# Design review of an antibody Fv against an Rrf2 family regulator

The target is an Rrf2 family transcriptional regulator from Planctomycetaceae.

Target sequence: MISQTEAYALRAMTCLAFRFPEFMTRDQLSQAADVPHAYLPKIMLELNRTGLIRSQRGQNGGYALIPTPQEISLLDVIKSVKAGSPREQYPWNAASSSEVQQLDQHLNHTFSLLETSLEQTSLADIFNISNRPSTEVPDCVQQ

Starting heavy (HC) and light (LC) chains, each numbered sequentially: VH: QVQLVQSGAEVKKPGSSVKVSCKASGGSFRSQIMSWVRQAPGQGLEWMGSIRVFDGKTNYAQKFQGRVTITADESTSTAYMELSSLRSEDTAVYYCARQTPEGFGHWGQGTLVTVSS VL: DIQMTQSPSSVSASVGDRVTITCRASQGINNYLNWYQQKPGKAPKLLIYAASKLQSGVPSRFSGSGSGTDFTLTISSLQPEDFATYYCQQLESGHTFGQGTKVEIK

Predicted starting complex, target first:
């Protein structure tokens, strides 16, 4: 379903969304999002290339979102790391028997619903506190 | 360092369209999010919409939905804002701005569009 | 749409005065609130982001406070270069500017 790279990207972006508009250092983000320190720069490079984050060097450097959390869908994040959607990862075969074509039609519809849900869910929707019990705090915030 | 240079002033008739350009220099254009903001004479600032250059995804203010089209051309590092069905109340200075995590930190010089019959 | 209402629409003040400008959102916007300064004939300049964080290069006499729906920009000791129009901007859902507050010499 969701690849390891896509999962890491989603976790990192969620932590940045909670801290928006602040920068998080590589170490802070790696620890808060539980993403391997050595792997994080590769993920953030792809997110930077798509304009979803700004990468900044120096003492007050790190990573920050460029769009607001409301402007970034979960699907945006998944597509930015080039792993493709679940629909694109399925081996579609238009020349199959009618029974397999009916299966493929049902799967195509199901994956389309998943993509729609991911597109309609923003990073801001993850942190809508008004509907949460007071005892549930996101784990990616250490301060 | 991003610098934003806009096209020159325009005079238009009601019912026509205008297309304002914003050429970016410095940095990677592909990774930018560009917004358009207008200001009528003696009035405040009004956000019109934005574009993510990478995938062309736009976000328009409700007021301008259906009349505004924002595009970008990576080959020329230029963003465009086109406003159709012009009215006299569309007379304004039109700004492009680069969106950063802190906000709109880089602005073009502005383009005066005058709509008169 | 989220409406932003600034008050006052103008303020007449002297150098050294403390100036307070308020901005009210029609619904909660967390701390997704920026302040801009604009002088005649020029593009706006970002002063404050995230309701209270000072943009690089902005003098410390500027400060911002508030969250949710009620926000304040304060200039602790007005300087000659601070006579300008000030705008708040929400960015919770799209972008909406307040109508502006003109700070002018008494």
């Amino acid at each position: 379903m969701i690849s390891q790279t896509e999962a890491y990207a989603l976790r990192a972006m969620t932590c940045l969304a909670f801290r928006f508009p602040e920068f998080m250092t590589r170490d802070q983000l790696s620890q808060a999002a539980d993403v391997p320190h050595a792997y994080l720069p590769k993920i953030m490079l792809e997110l930077n290339r798509t304009g979803l984050i700004r990468s900044q060097r120096g003492q007050n450097g790190g990573y920050a979102l460029i769009p607001t959390p409301q402007e970034i869908s979960l699907l945006d994040v998944i597509k930015s790391v080039k792993a493709g959607s679940p629909r694109e990862q399925y081996p579609w075969n238009a020349a199959s028997s009618s029974e397999v074509q009916q299966l493929d039609q049902h799967l195509n519809h199901t994956f389309s619903l998943l993509e729609t849900s991911l597109e309609q869910t923003s990073l801001a929707d993850i942190f809508n506190i008004s509907n949460r019990p007071s005892t549930e705090v996101p784990d990616c915030v250490q301060q | 360092q991003v610098q934003l240079v806009q096209s020159g002033a325009e005079v238009k008739k009601p019912g026509s369209s205008v297309k304002v350009s914003c050429k970016a220099s410095g940095g990677s254009f592909r990774s930018q999010i560009m917004s358009w903001v207008r200001q009528a004479p003696g009035q405040g600032l009004e956000w019109m919409g934005s574009i993510r250059v990478f995938d062309g995804k736009t976000n328009y203010a409700q007021k301008f939905q259906g009349r505004v089209t924002i595009t970008a051309d990576e080959s020329t590092s230029t963003a465009y804002m086109e406003l159709s069905s012009l009215r006299s109340e569309d007379t304004a200075v039109y700004y492009c701005a680069r969106q950063t995590p802190e906000g709109f930190g880089h602005w073009g010089q502005g383009t005066l569009v005058t709509v008169s019959s | 749409d989220i409406q932003m209402t600034q008050s006052p629409s103008s303020v007449s003040a002297s150098v050294g005065d403390r100036v307070t400008i308020t901005c009210r959102a029609s619904q909660g916007i967390n701390n997704y609130l920026n302040w801009y300064q604009q002088k005649p004939g020029k593009a706006p300049k970002l002063l404050i982001y995230a309701a209270s964080k000072l943009q690089s290069g902005v003098p410390s006499r500027f400060s911002g406070s508030g969250s949710g729906t009620d926000f304040t920009l304060t200039i602790s000791s007005l300087q000659p270069e601070d006579f300008a129009t000030y705008y708040c901007q929400q960015l919770e859902s799209g972008h909406t500017f307040g109508q502006g507050t003109k700070v002018e010499i008494k």

All structures and mutation effects here come from computational predictions, not measurements.

## The heavy-chain loops and CDR-L3

The first mutant has tyrosine in place of HC Phe54 and arginine in place of HC Pro101. In the starting design, the initial reference, the phenylalanine rests on target Thr50 and the proline against target Arg54, Ala64, Leu65 and Ile66. Predicted affinity is far lower. No reliable binding arrangement emerges. A long, charged arginine may fit poorly where the compact proline sits, but the tyrosine could also contribute.

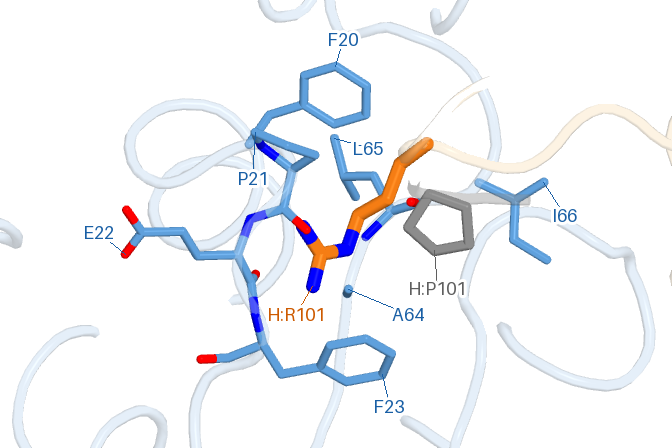
Arginine in place of HC Pro101, overlaid on the reference pose near target Phe23 and Ala64 to Ile66, with the old side chain gray, the new one orange and target residues blue. The close-ups each come from a single predicted structure, whose polar contacts are dashed; the text counts only contacts that most of the models share.

Next comes tyrosine in place of LC Glu92, which only grazes target Gln70. The mutation is computed to be favorable, and this mutant becomes the reference. The tyrosine makes a backbone hydrogen bond with target Gln70 and packs against both that residue and target Ile129. Its ring probably covers surface that glutamate leaves exposed.

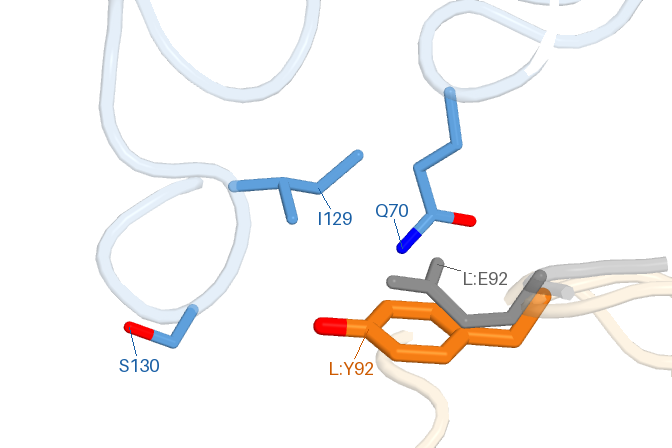
Tyrosine in place of LC Glu92, with target Gln70, Ile129 and Ser130.

Aspartate in place of HC Pro101 is paired with threonine in place of LC Leu91. The proline lies against target Arg54 and Ala64 to Ile66, and the leucine against target Phe20 and Thr68. The pair is predicted to be very harmful. The complex cannot be modelled with confidence. Both mutations put polar groups at nonpolar contacts, so either could be responsible.

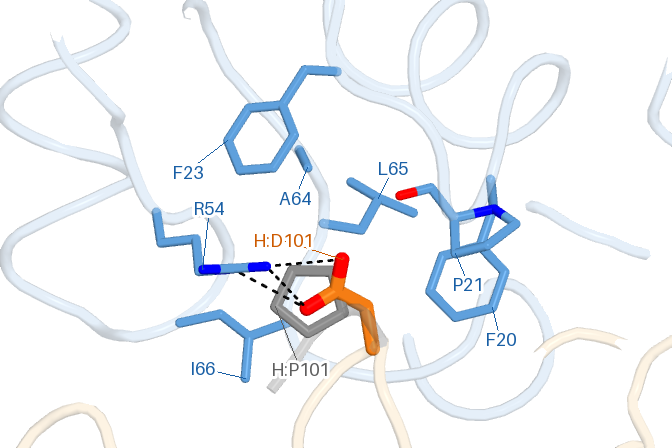
Aspartate in place of HC Pro101, with target Phe23, Arg54 and Ala64 to Ile66.

Another mutant carries valine in place of HC Ile33, which touches target Ile66 and Pro67, and arginine in place of HC Gln99, which hydrogen-bonds to the backbone of target Ile66. Predicted affinity is higher, and both mutations join the reference. Valine retains the Ile66 contact. Arginine keeps the hydrogen bond, packs against Ile66 and forms a salt bridge with target Glu71, which also gains a hydrogen bond from LC His95. Engaging this acidic residue plausibly helps, although neither mutation is tested alone.

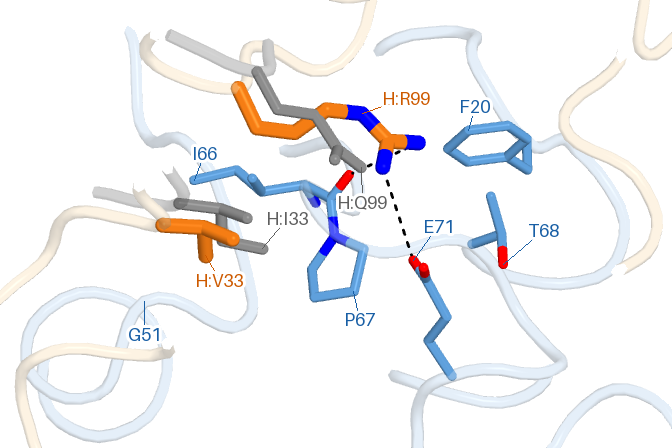
Arginine in place of HC Gln99 and valine in place of HC Ile33, with target Ile66, Pro67 and Glu71.

## The light-chain framework, CDR-H1 and nearby loops

Tryptophan in place of LC Tyr49 alters a framework residue that leans on target Pro21. This is computed to be unfavorable, so tyrosine stays. The tryptophan meets target Phe23 instead, while LC Tyr32 trades target Pro69 for Pro21, and LC Asn30 and Asn31 lose hydrogen bonds to target Arg132. The larger ring may shift how the light chain sits.

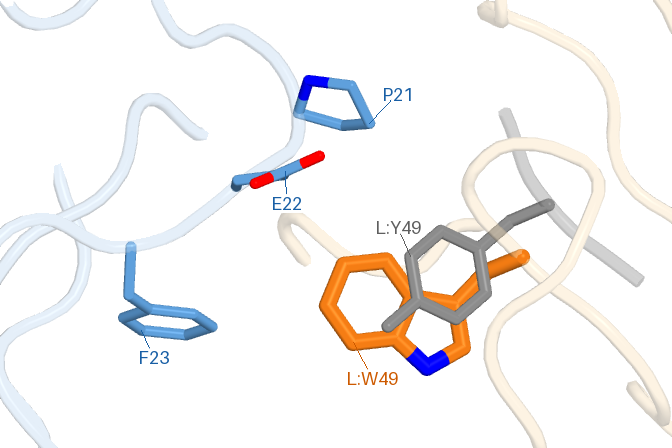
Tryptophan in place of LC Tyr49, with target Pro21, Glu22 and Phe23.

The next mutant combines aspartate in place of HC Ser31 with lysine in place of HC Thr100. The serine contacts target Arg49, and the threonine brushes target Arg54 and Ile66. Predicted affinity is much lower, and the pair is dropped. There is no dependable pose to interpret. Lysine might be repelled by target Arg54, but the aspartate cannot be cleared of blame.

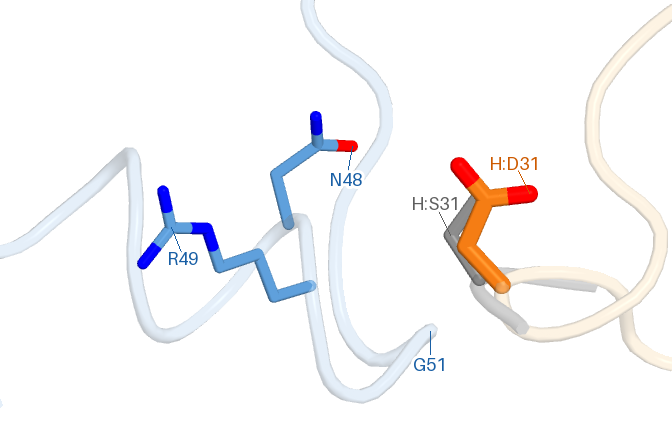
Aspartate in place of HC Ser31, with target Asn48, Arg49 and Gly51.

Leucine in place of HC Ser31 comes with asparagine in place of HC Phe54, at positions touching target Arg49 and Thr50, respectively. The combination is computed to be strongly unfavorable. Both contacts persist, and HC Arg52 and LC Tyr32 gain hydrogen bonds to the target backbone, while the light-chain bonds to target Arg132 disappear. The contacts give no clear explanation, though asparagine may be a poor substitute for a broad aromatic surface.

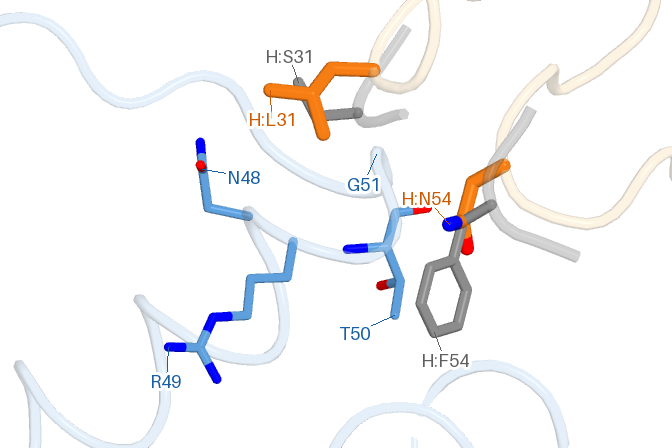
Leucine in place of HC Ser31 and asparagine in place of HC Phe54, with target Asn48 to Gly51.

## The light-chain loops and CDR-H2

In CDR-L3, methionine in place of LC Leu91 accompanies glutamine in place of LC Ser93. The leucine sits against target Phe20 and Thr68, and the serine hydrogen-bonds to target Gln70. Together they are predicted to be very harmful. Methionine keeps only Thr68, glutamine scarcely reaches Gln70, and LC His95 loses its bond to target Glu71. The longer side chains probably disturb a close fit, which a salt bridge gained between HC Glu102 and target Arg54 does not offset.

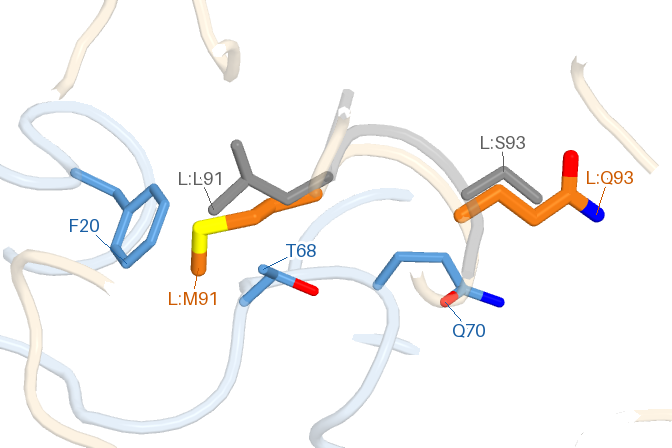
Methionine in place of LC Leu91 and glutamine in place of LC Ser93, with target Phe20, Thr68 and Gln70.

The following mutant has phenylalanine in place of HC Asp55 and leucine in place of LC Tyr32. The aspartate lies near the similarly charged target Asp76, while the tyrosine touches target Phe20, Pro69 and Ile129. The pair is predicted to be helpful and enters the reference. Phenylalanine packs against target Thr50, Lys79 and Ser80. Leucine keeps only Phe20, and the light-chain hydrogen bonds to target Arg132 are lost. Exchanging charge repulsion for packing is a likely source of the gain, though the two effects cannot be separated.

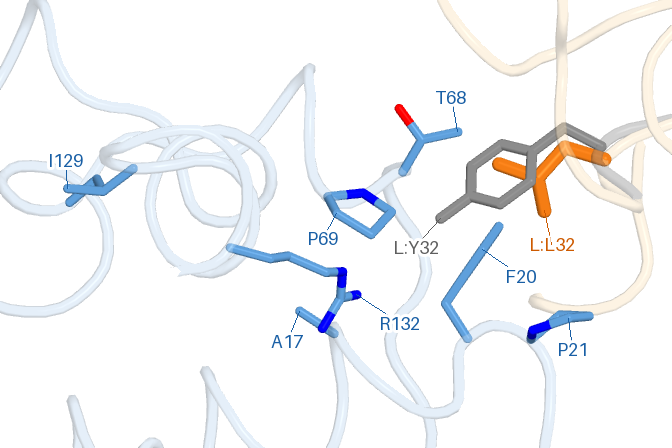
Leucine in place of LC Tyr32, with target Phe20, Pro69, Ile129 and Arg132.

## CDR-H3 and the first loop of each chain

Aspartate in place of HC Val33, which contacts target Ile66, is combined with lysine in place of HC Arg98, which sits near the like charge of target Arg54. Predicted affinity is far lower. Aspartate only skims target Ile66 and Pro67, and lysine has no consistent partner. HC Phe55 moves from target Lys79 and Ser80 to Leu52 and Asp76, while HC Arg52 loses target Leu52. A carboxylate beside a hydrophobic patch may account for part of the cost.

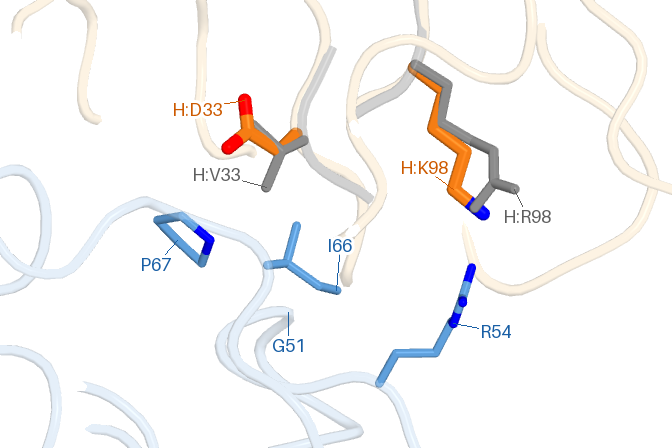
Aspartate in place of HC Val33 and lysine in place of HC Arg98, with target Arg54, Ile66 and Pro67.

Isoleucine in place of LC Asn30 changes a residue that now has no stable contact with the target. It is predicted to be harmless but brings no gain, and is not kept. Isoleucine finds no lasting contact either, which probably explains the indifference.

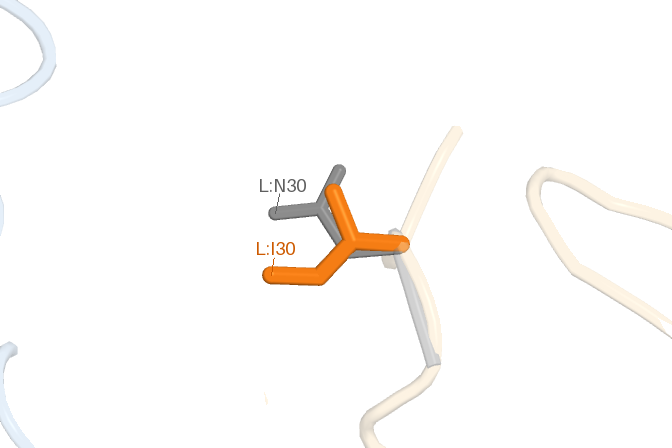
Isoleucine in place of LC Asn30, with no target residue near enough to show.

Glutamine in place of HC Ser31 revisits the contact with target Arg49. Predicted affinity is about the same, and serine stays. Glutamine preserves that contact and adds hydrogen bonds to the backbone and side chain of target Asn48. These may only repay the cost of ordering a flexible side chain and stripping away its water.

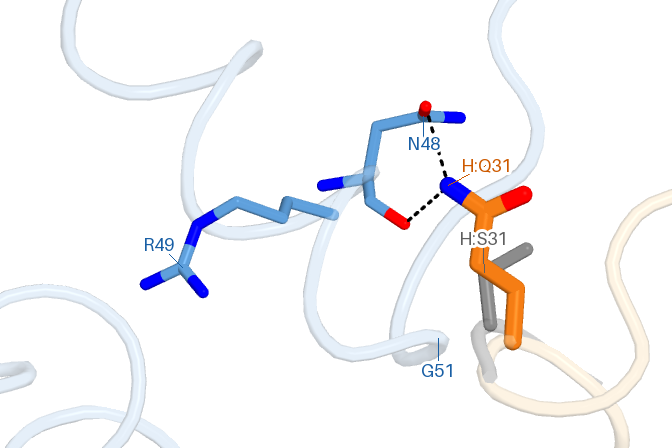
Glutamine in place of HC Ser31, with target Asn48, Arg49 and Gly51.

Within CDR-H3, histidine in place of HC Arg99 joins tyrosine in place of HC Thr100. The arginine forms a salt bridge with target Glu71, and the threonine lightly touches target Arg54 and Ile66. The pair is computed to be roughly neutral, leaving the reference unchanged. Histidine loses the bridge and just grazes Ile66, while tyrosine lies against Arg54. Either the new packing compensates, or the bridge matters less than it appears to.

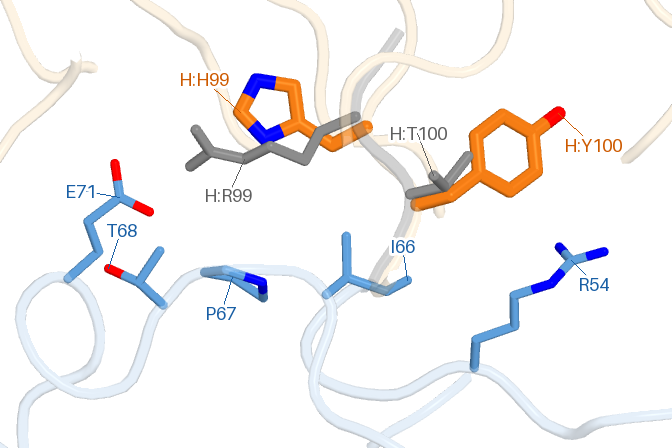
Histidine in place of HC Arg99 and tyrosine in place of HC Thr100, with target Arg54, Ile66 and Glu71.

Tyrosine in place of HC Arg99, the partner of target Glu71, is paired with aspartate in place of LC Tyr92, by now only marginally in contact with target Gln70. This mutant is computed to be strongly unfavorable. The new tyrosine rests on target Ile66 without the bridge, and aspartate hardly reaches target Thr68 and Gln70. HC Ser31, Val33 and Arg52 lose packing, while HC Phe55 gains target Leu52 and Asp76. This suggests a wider shift of the heavy chain, which either mutation could cause.

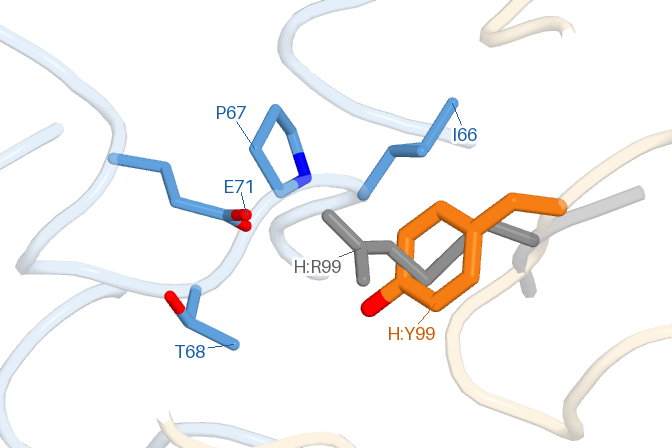
Tyrosine in place of HC Arg99, with target Ile66, Pro67, Thr68 and Glu71.

## The whole interface

The best design carries HC Val33, Phe55 and Arg99 with LC Leu32 and Tyr92. Its predicted affinity is far higher than that of the starting design, and its interface is modelled with confidence.

Final sequences: VH: QVQLVQSGAEVKKPGSSVKVSCKASGGSFRSQVMSWVRQAPGQGLEWMGSIRVFFGKTNYAQKFQGRVTITADESTSTAYMELSSLRSEDTAVYYCARRTPEGFGHWGQGTLVTVSS VL: DIQMTQSPSSVSASVGDRVTITCRASQGINNLLNWYQQKPGKAPKLLIYAASKLQSGVPSRFSGSGSGTDFTLTISSLQPEDFATYYCQQLYSGHTFGQGTKVEIK

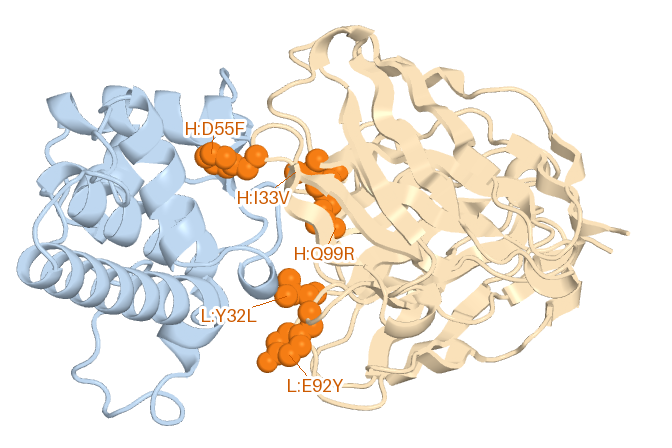
The final complex, with the target pale blue, the binder pale orange and side chains that differ from the start as orange spheres.

The predictions favor compact nonpolar side chains around target Ile66, supplied by HC Val33 and Pro101, and leucines at LC 32 and 91 against target Phe20. Beside target Pro21, they prefer tyrosine to tryptophan at LC 49. Near target Thr50, the favored design has phenylalanines at HC 54 and 55. Basic residues meet the target's acids: HC Arg52 and Lys57 at target Asp76, the same lysine at target Glu119, and HC Arg99 at target Glu71.

Modelled binding tolerates isoleucine at LC 30 and glutamine at HC 31, and does not depend on hydrogen bonds to target Arg132. The predictions argue against charge at HC 101, acids at HC 33, HC 55 or LC 92, and replacing HC Phe54 or LC Leu91, although most of these warnings rest on paired mutations.